The target was a DNA-directed RNA polymerase subunit from Eurotiales, or possibly one domain of it.

Target sequence: MFFLKEETKVVVLHPSYFGPNVKEYLVNRLNEEEEGRCTGDHFVICVMDMVDIGEGRVIPGSGAAEYTIKYRAIIWKPFRGETVDAIVTSVKPTGIFTLAGPLSVFIARKNIPSDIKWEPGANPPQYTDHADQVIEKGTSLRLKILGVKPDVSNINAIGTIKEDYLGYGPIPWPTRSCPCDETNNLQNTLRDQSGRAVMAQLSNMSLHRSRRVFFTS

Starting minibinder sequence: SRKMLKRMIDQLAEEIMELSMIIWYYEFLLEDNGEDDDINRILDGLRATNMRWLMTLREWMEEYNQ

Modelled complex:
């Protein structure tokens, strides 16, 4: 789930950066260090703005200054019961390893439908129902989060594809030759799955820190 | 070669990370379903394997950084 959260960061600044541009340097350094970072509790997706820049406190002996910065960020925190889209990164007899944006999700074999079986000796390694479905590295899956393990600088999850409306394949694209039909269908898919689509976009796009995002919900 | 050693290190690191997620999956089952002697035996074996792989990774990284 996405949240707007106020965070605090301490930045130590070498004296060579003192001057009229110190605020701009602190903003740039904050953005570089915080965007994409996992706190162990959540992922920092986008730094929105700075709420407060404390007065620099010169560290005795070094001449460096310590700044305490309060800023707002869009964060993402995974929850049990959440449905997410993920890309398969590895397939093994024990299960399927995936990435849902920045989140690592393991799907154990017992959480895979029984009609989708491990294919011994396949290259690439895969699960298949011996009909229309093949799950291999690069496959897109819709999974439900069963458990979340926060760590110091990482978050991992356990997921399932064993329920109805989970598993192989996003909604198939229309097989029309017209490019505008494909474009409209893609836009409708993103709008219909706004929560998950926003997560995928934020994970794969260049973050633009000056954009304002207004949420009324 | 140095390039081959780097590739081996990266692959082993990936395998260690994947094994760690499998270990956590079995720990998750114990937490949700209660203690199970069979699961604890599996965990003991997996943890021993993970430790051996970590020791091997450390040895390879020391060689790579010489």
């Amino acid at each position: 789930m996405f949240f707007l959260k106020e965070e605090t960061k301490v930045v130590v600044l070498h004296p060579s950066y003192f001057g009229p541009n110190v605020k701009e340097y602190l903003v740039n350094r904050l953005n570089e260090e915080e965007e994409g970072r996992c706190t162990g509790d959540h992922f920092v997706i986008c730094v929105m703005d700075m709420v407060d820049i404390g007065e620099g406190r010169v560290i005795p002996g070094s001449g460096a200054a310590e700044y305490t910065i309060k800023y707002r960020a869009i964060i993402w925190k995974p929850f049990r019961g959440e449905t997410v889209d993920a890309i398969v990164t590895s397939v093994k007899p024990t299960g399927i390893f995936t990435l849902a944006g920045p989140l690592s999700v393991f799907i154990a074999r017992k959480n895979i439908p029984s009609d989708i079986k491990w294919e011994p000796g396949a290259n690439p390694p895969q699960y298949t129902d011996h009909a229309d479905q093949v799950i291999e590295k690069g496959t897109s899956l819709r999974l439900k989060i069963l458990g979340v393990k926060p760590d110091v600088s990482n978050i991992n999850a356990i997921g399932t594809i064993k329920e109805d409306y989970l598993g192989y394949g996003p909604i198939p694209w229309p097989t029309r030759s017209c490019p505008c039909d494909e474009t409209n269908n893609l836009q409708n898919t993103l709008r219909d799955q706004s929560g998950r689509a926003v997560m995928a976009q934020l994970s794969n796009m260049s973050l633009h820190r000056s954009r304002r995002v207004f949420f009324t919900s | 070669s140095r390039k081959m050693l780097k590739r081996m290190i990266d692959q082993l690191a990936e395998e260690i990370m994947e094994l760690s997620m499998i270990i956590w999956y079995y720990e998750f089952l114990l937490e949700d379903n209660g203690e199970d002697d069979d699961i604890n035996r599996i965990l003991d074996g997996l943890r021993a394997t993970n430790m051996r792989w970590l020791m091997t990774l450390r040895e390879w990284m020391e060689e790579y950084n010489q």

All structures and rankings described here were computational predictions, and none was tested by experiment.

## Variant 1: E18→V and Y25→M

With E18→V and Y25→M, both in its first helix, the binder ranked lower than the starting design. Binder E18 had made a hydrogen bond to target S90 and a salt bridge to K92 while resting against F97, and binder Y25 had covered target F106, A108 and I158. The variant could not be placed reliably on the target, and the effects of the two replacements could not be separated.

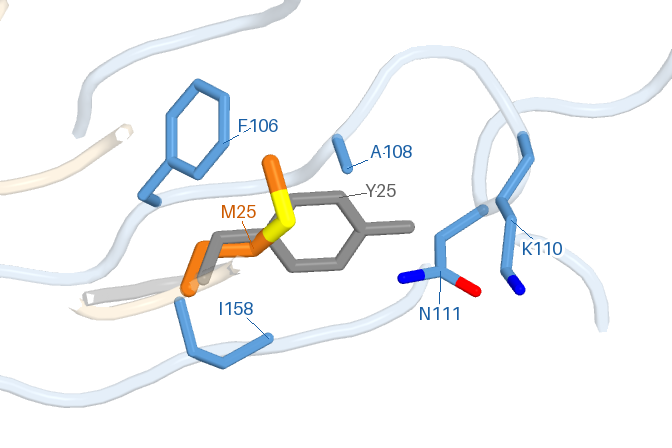
Y25→M near target F106, A108 and I158, with the variant overlaid on the earlier pose, the old side chain in gray, the new one in orange and target residues in blue. The close-ups each come from a single predicted structure, whose polar contacts are dashed; the text counts only contacts that most of the models share.

## Variant 2: M17→F

M17→F, also in the first helix, was expected to give a much stronger binder. The methionine had made no lasting contact, whereas the phenylalanine lay against target S104 and N156. Its rigid ring probably covered this surface better than a flexible chain could. This variant became the best design so far.

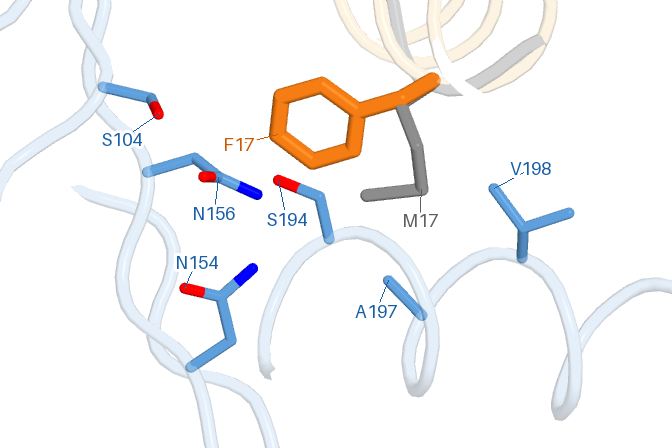
M17→F beside target S104 and N156, with the old binder overlaid on the new pose.

## Variant 3: F17→Y and F28→M

Combining F17→Y with F28→M made the modelled interface deteriorate sharply. In the best design so far, binder F17 touched target S104 and N156, and binder F28, three turns further along, touched target L146 and G147. No dependable binding arrangement emerged to show which replacement was responsible.

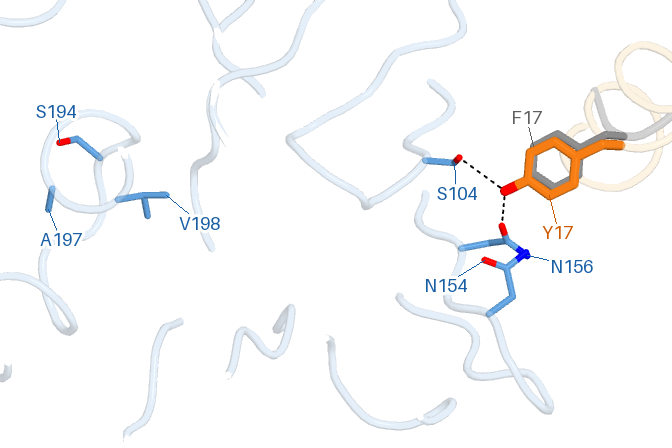
F17→Y with target S104, N154 and N156.

## Variant 4: F17→Y

On its own, F17→Y ranked far lower than the best design so far. The tyrosine formed hydrogen bonds to target S104 and N156, but packed only against S104. Binder M21 also lost target V105, and binder W24 lost target G147. The new bonds may not have repaid the cost of stripping water from the hydroxyl and disturbing nearby packing.

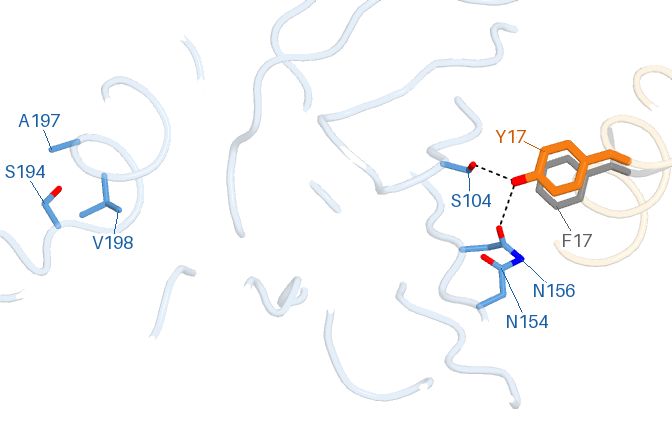
The single replacement F17→Y near target S104 and N156.

## Variant 5: I16→L

I16→L was expected to hurt binding. Neither side chain at this first-helix position held a steady contact with the target, so the contacts did not explain the result.

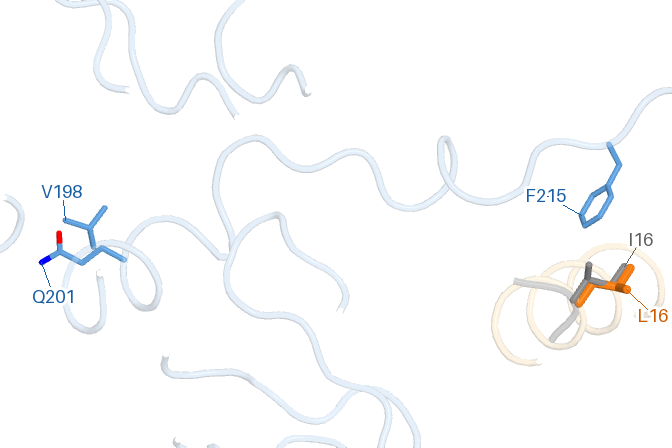
I16→L with target V198, Q201 and F215.

## Variant 6: F17→W

The F17→W variant was predicted to be a much weaker binder than the best design so far. Tryptophan kept the contact with target S104 but not with N156, and binder M21 again lost target V105. The larger ring probably fitted this site less well, and F17 was retained.

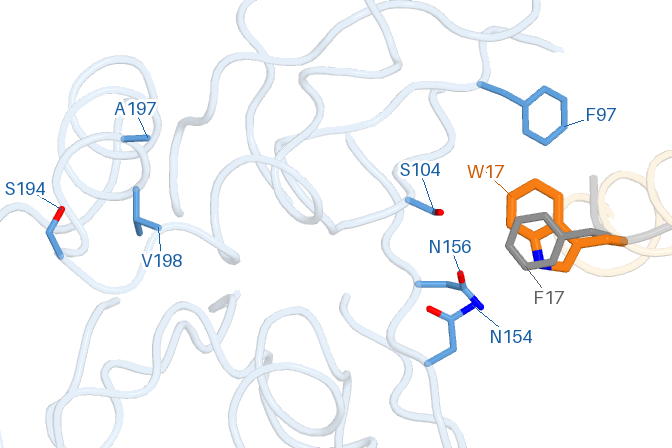
F17→W among target F97, S104 and N156.

## Variant 7: M21→L and Y25→M

Together, M21→L and Y25→M ranked far lower. Binder M21 had occupied the middle of the site, against target F97, S104, V105, F106 and N156, and binder Y25 had continued that packing across target F106, A108 and I158. The variant's position was too uncertain to assign new contacts, and either change of shape could have spoiled the fit.

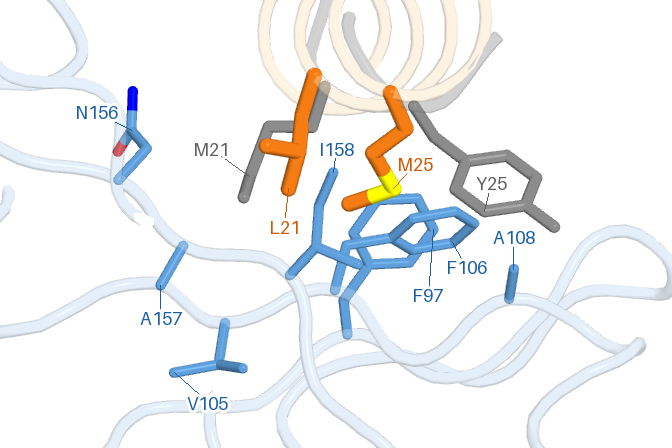
M21→L and Y25→M overlaid on the earlier pose, with target F97, F106, A108 and I158.

## Variant 8: I22→V and D32→E

With I22→V and D32→E in the first helix, the modelled interface improved. Valine kept isoleucine's contacts with target F97 and F106 while giving up T94. Binder D32 had lacked a steady partner, but glutamate, one methylene longer, formed a salt bridge with target R80. That added reach was a plausible source of the gain, although neither replacement was tried alone. Both were carried forward with F17.

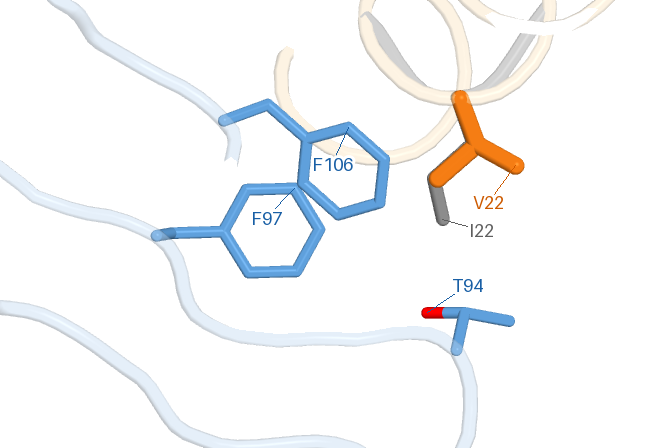
I22→V beside target T94, F97 and F106.

## Variant 9: Y25→I

Y25→I was expected to hurt binding severely relative to the new best design so far. The tyrosine had spanned target F106, A108 and I158, and with isoleucine no reliable complex was obtained. A short, β-branched side chain probably could not stand in for the broad ring.

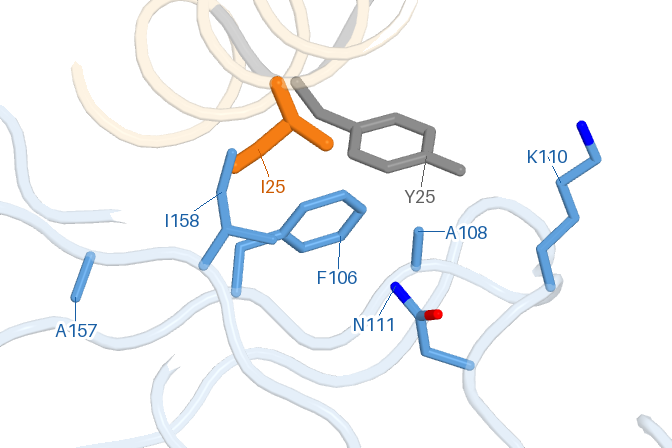
Y25→I overlaid on the earlier pose, near target F106, A108 and I158.

## Variant 10: W24→M and N50→P

The variant carrying W24→M and N50→P ranked far lower. Methionine kept tryptophan's contacts with target K149, N156 and I158 but lost G147, V148 and A157. The binder shifted, and its E31 gained a salt bridge with target K149. Position 50, in the second helix, had no stable target contact before or after. Proline interrupts helical hydrogen bonding and may have harmed the fold, but this pair alone could not establish that.

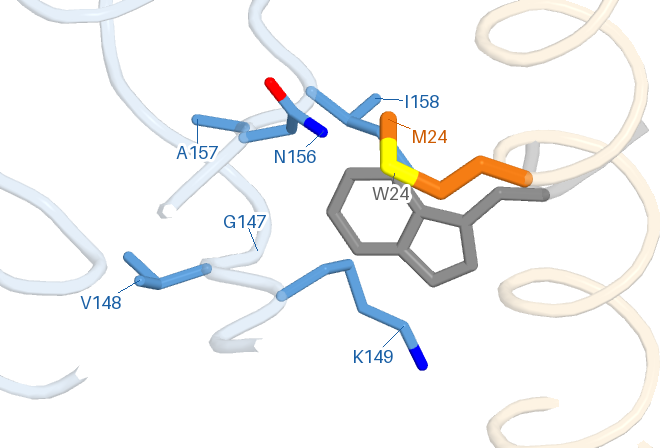
W24→M with target K149, N156 and I158.

## Variant 11: L54→V

L54→V left the ranking essentially unchanged. The binder moved on the target, but neither residue at this second-helix position engaged it consistently. The replacement was not kept.

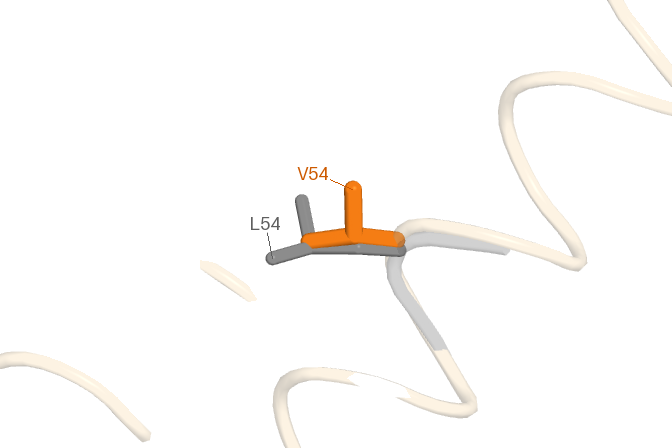
L54→V with the old binder overlaid on the new pose and no target residue near enough to be drawn.

## Variant 12: V22→H

After V22→H, the modelled interface deteriorated greatly. Valine had touched target F97 and F106, whereas histidine touched T94 and F106. A polar ring was probably a poor substitute for a small aliphatic group beside the two target phenylalanines.

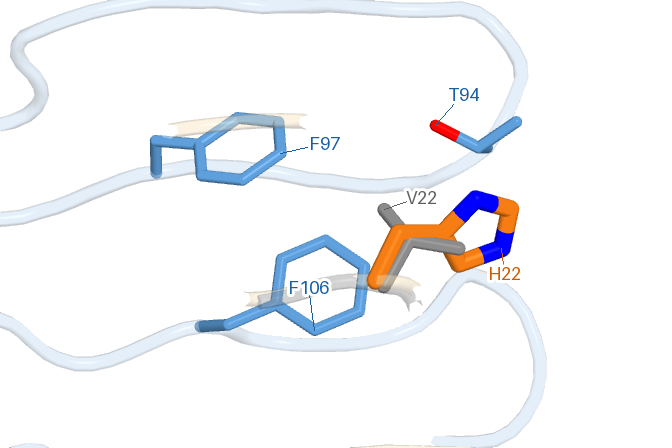
V22→H next to target T94, F97 and F106.

## Variant 13: M21→Y

A much weaker binder was expected from M21→Y. In the best design so far, the methionine sat against target S104, F106 and N156, but the tyrosine variant could not be positioned with confidence. This central site may have lacked room for a rigid ring.

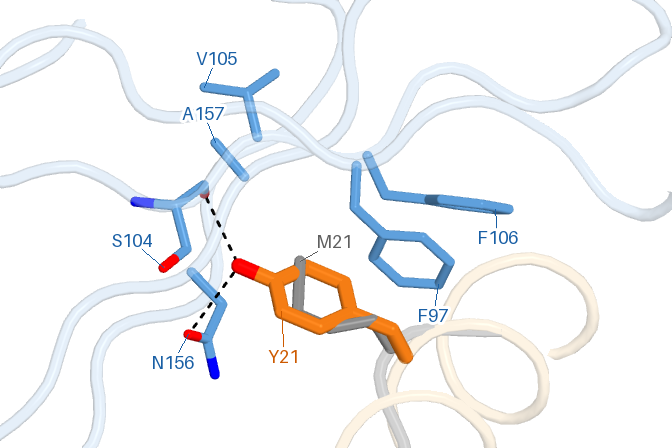
M21→Y among target F97, S104, F106 and N156.

## Variant 14: F28→V and M55→Y

Pairing F28→V with M55→Y lowered the ranking. Binder F28 had reached target G147 and I158, while valine reached only I158, and the salt bridge from binder E32 to target R80 disappeared. Position 55, in the second helix, made no persistent target contact in either form. The contacts pointed toward the smaller side chain at position 28, without excluding an effect of M55→Y.

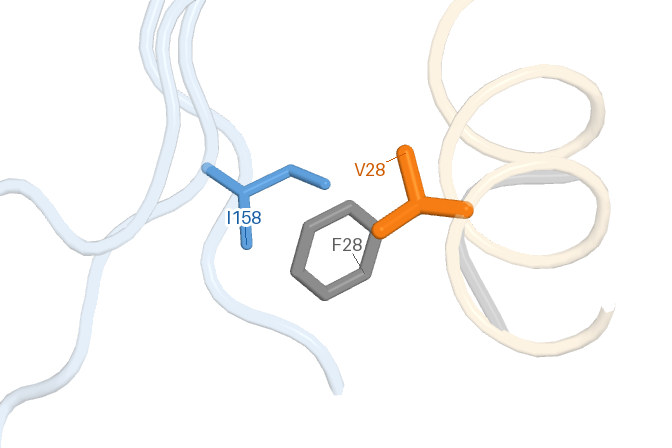
F28→V beside target I158, with the old binder overlaid on the new pose.

## Variant 15: W24→M

Introduced alone, W24→M was expected to help binding. Methionine again retained target K149, N156 and I158 while giving up G147, V148 and A157, and binder E31 again paired with target K149. The slimmer side chain may have freed the lysine to make that salt bridge. Since variant 10 differed only by N50→P, its poor ranking could now be attributed to the proline. W24→M joined the best design so far.

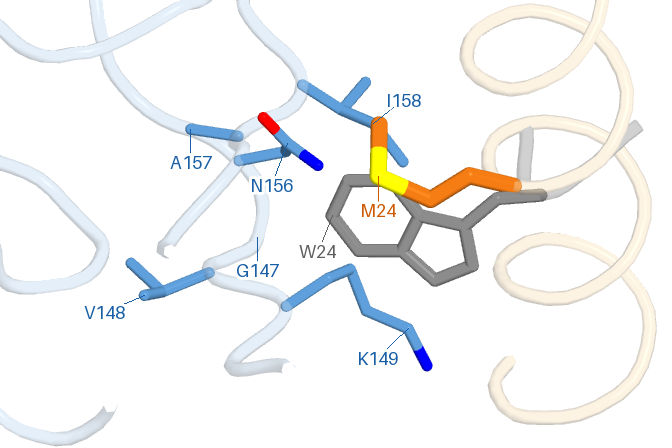
The single replacement W24→M near target G147, K149, N156 and I158.

## Variant 16: M21→Y

Repeated with M24 in place, M21→Y ranked far lower than the best design so far. Binder M21 had contacted target F97, S104, V105, F106 and N156, and tyrosine once more yielded no trustworthy arrangement. A smaller neighbour one turn away apparently did not make the ring easier to accommodate.

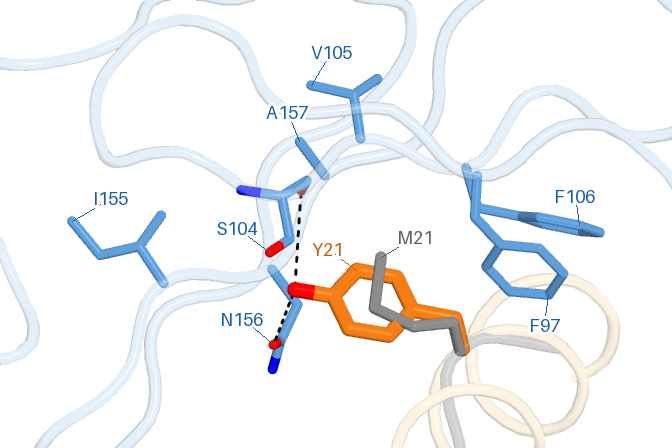
M21→Y with target F97, V105, F106 and N156.

## Variant 17: Y25→W and F28→I

Y25→W with F28→I caused a large deterioration in the modelled interface. Tryptophan kept tyrosine's contacts with target F106, A108 and I158 and added K110. Isoleucine, however, lost target L146 and G147 and held only I158, which binder M24 no longer touched. Poorer packing in this region may have outweighed the added contact, though neither replacement was isolated.

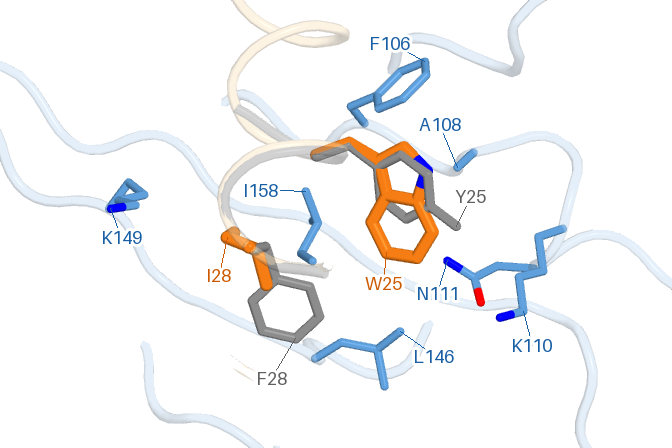
Y25→W and F28→I with target F106, K110, L146 and I158.

## Variant 18: Y25→L and E31→D

With Y25→L and E31→D, the design was expected to be a far weaker binder. Binder Y25 had lain across target F106, A108 and I158, and binder E31 had paired with target K149. The new complex was too uncertain to interpret, so the loss of the ring, the shorter acidic side chain or both could have been responsible.

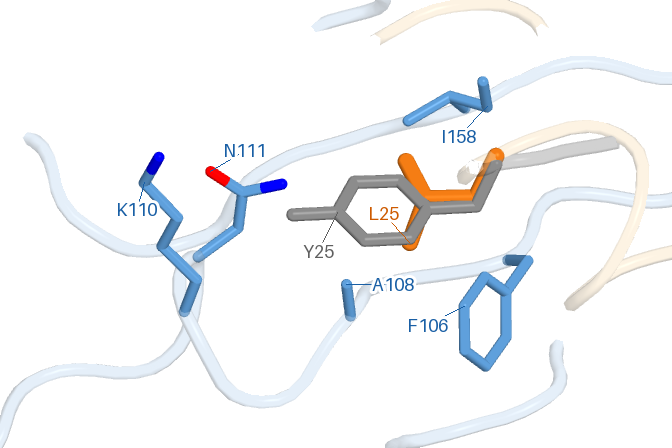
Y25→L overlaid on the earlier pose, beside target F106, A108 and I158.

## The final design and the target's preferences

Variant 15 was the best design overall. It carried M17→F, I22→V, W24→M and D32→E, ranked far higher than the start and had a confidently predicted interface.

Final sequence: SRKMLKRMIDQLAEEIFELSMVIMYYEFLLEENGEDDDINRILDGLRATNMRWLMTLREWMEEYNQ

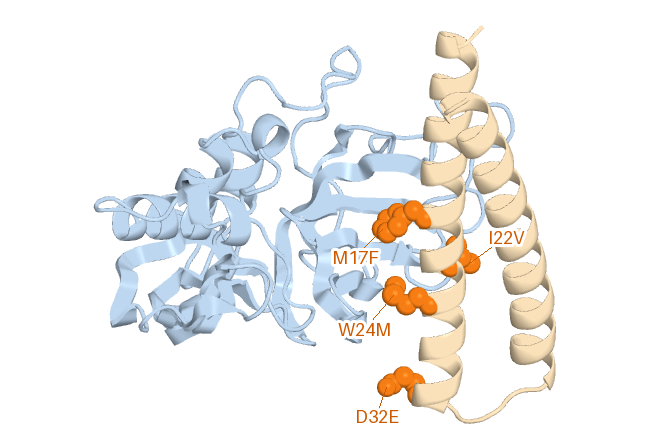
The final complex, with the target in pale blue, the binder in pale orange and the side chains that differ from the start as orange spheres.

The predictions favored a single helix presenting a hydrophobic face to the target's strands around F97, F106 and I158. Binder position 17 suited phenylalanine, which lay against target S104 and far outranked methionine, tyrosine and tryptophan. Position 21 favored flexible methionine over tyrosine, position 22 a small aliphatic residue over histidine, and position 24 methionine over tryptophan, even though tryptophan touched more of the target. Every variant that replaced binder Y25 or F28 ranked lower, which supported keeping both rings, although only Y25→I was examined alone.

Around this face, the favored design paired glutamates with basic target residues: binder E15 and E18 with target K92, binder E31 with target K149, and binder E32 with target R80. Their separate contributions were not established. The predictions argued against larger or more polar rings at positions 17, 21 and 22, an aliphatic residue at position 25, leucine at position 16, and proline at position 50 in the supporting helix.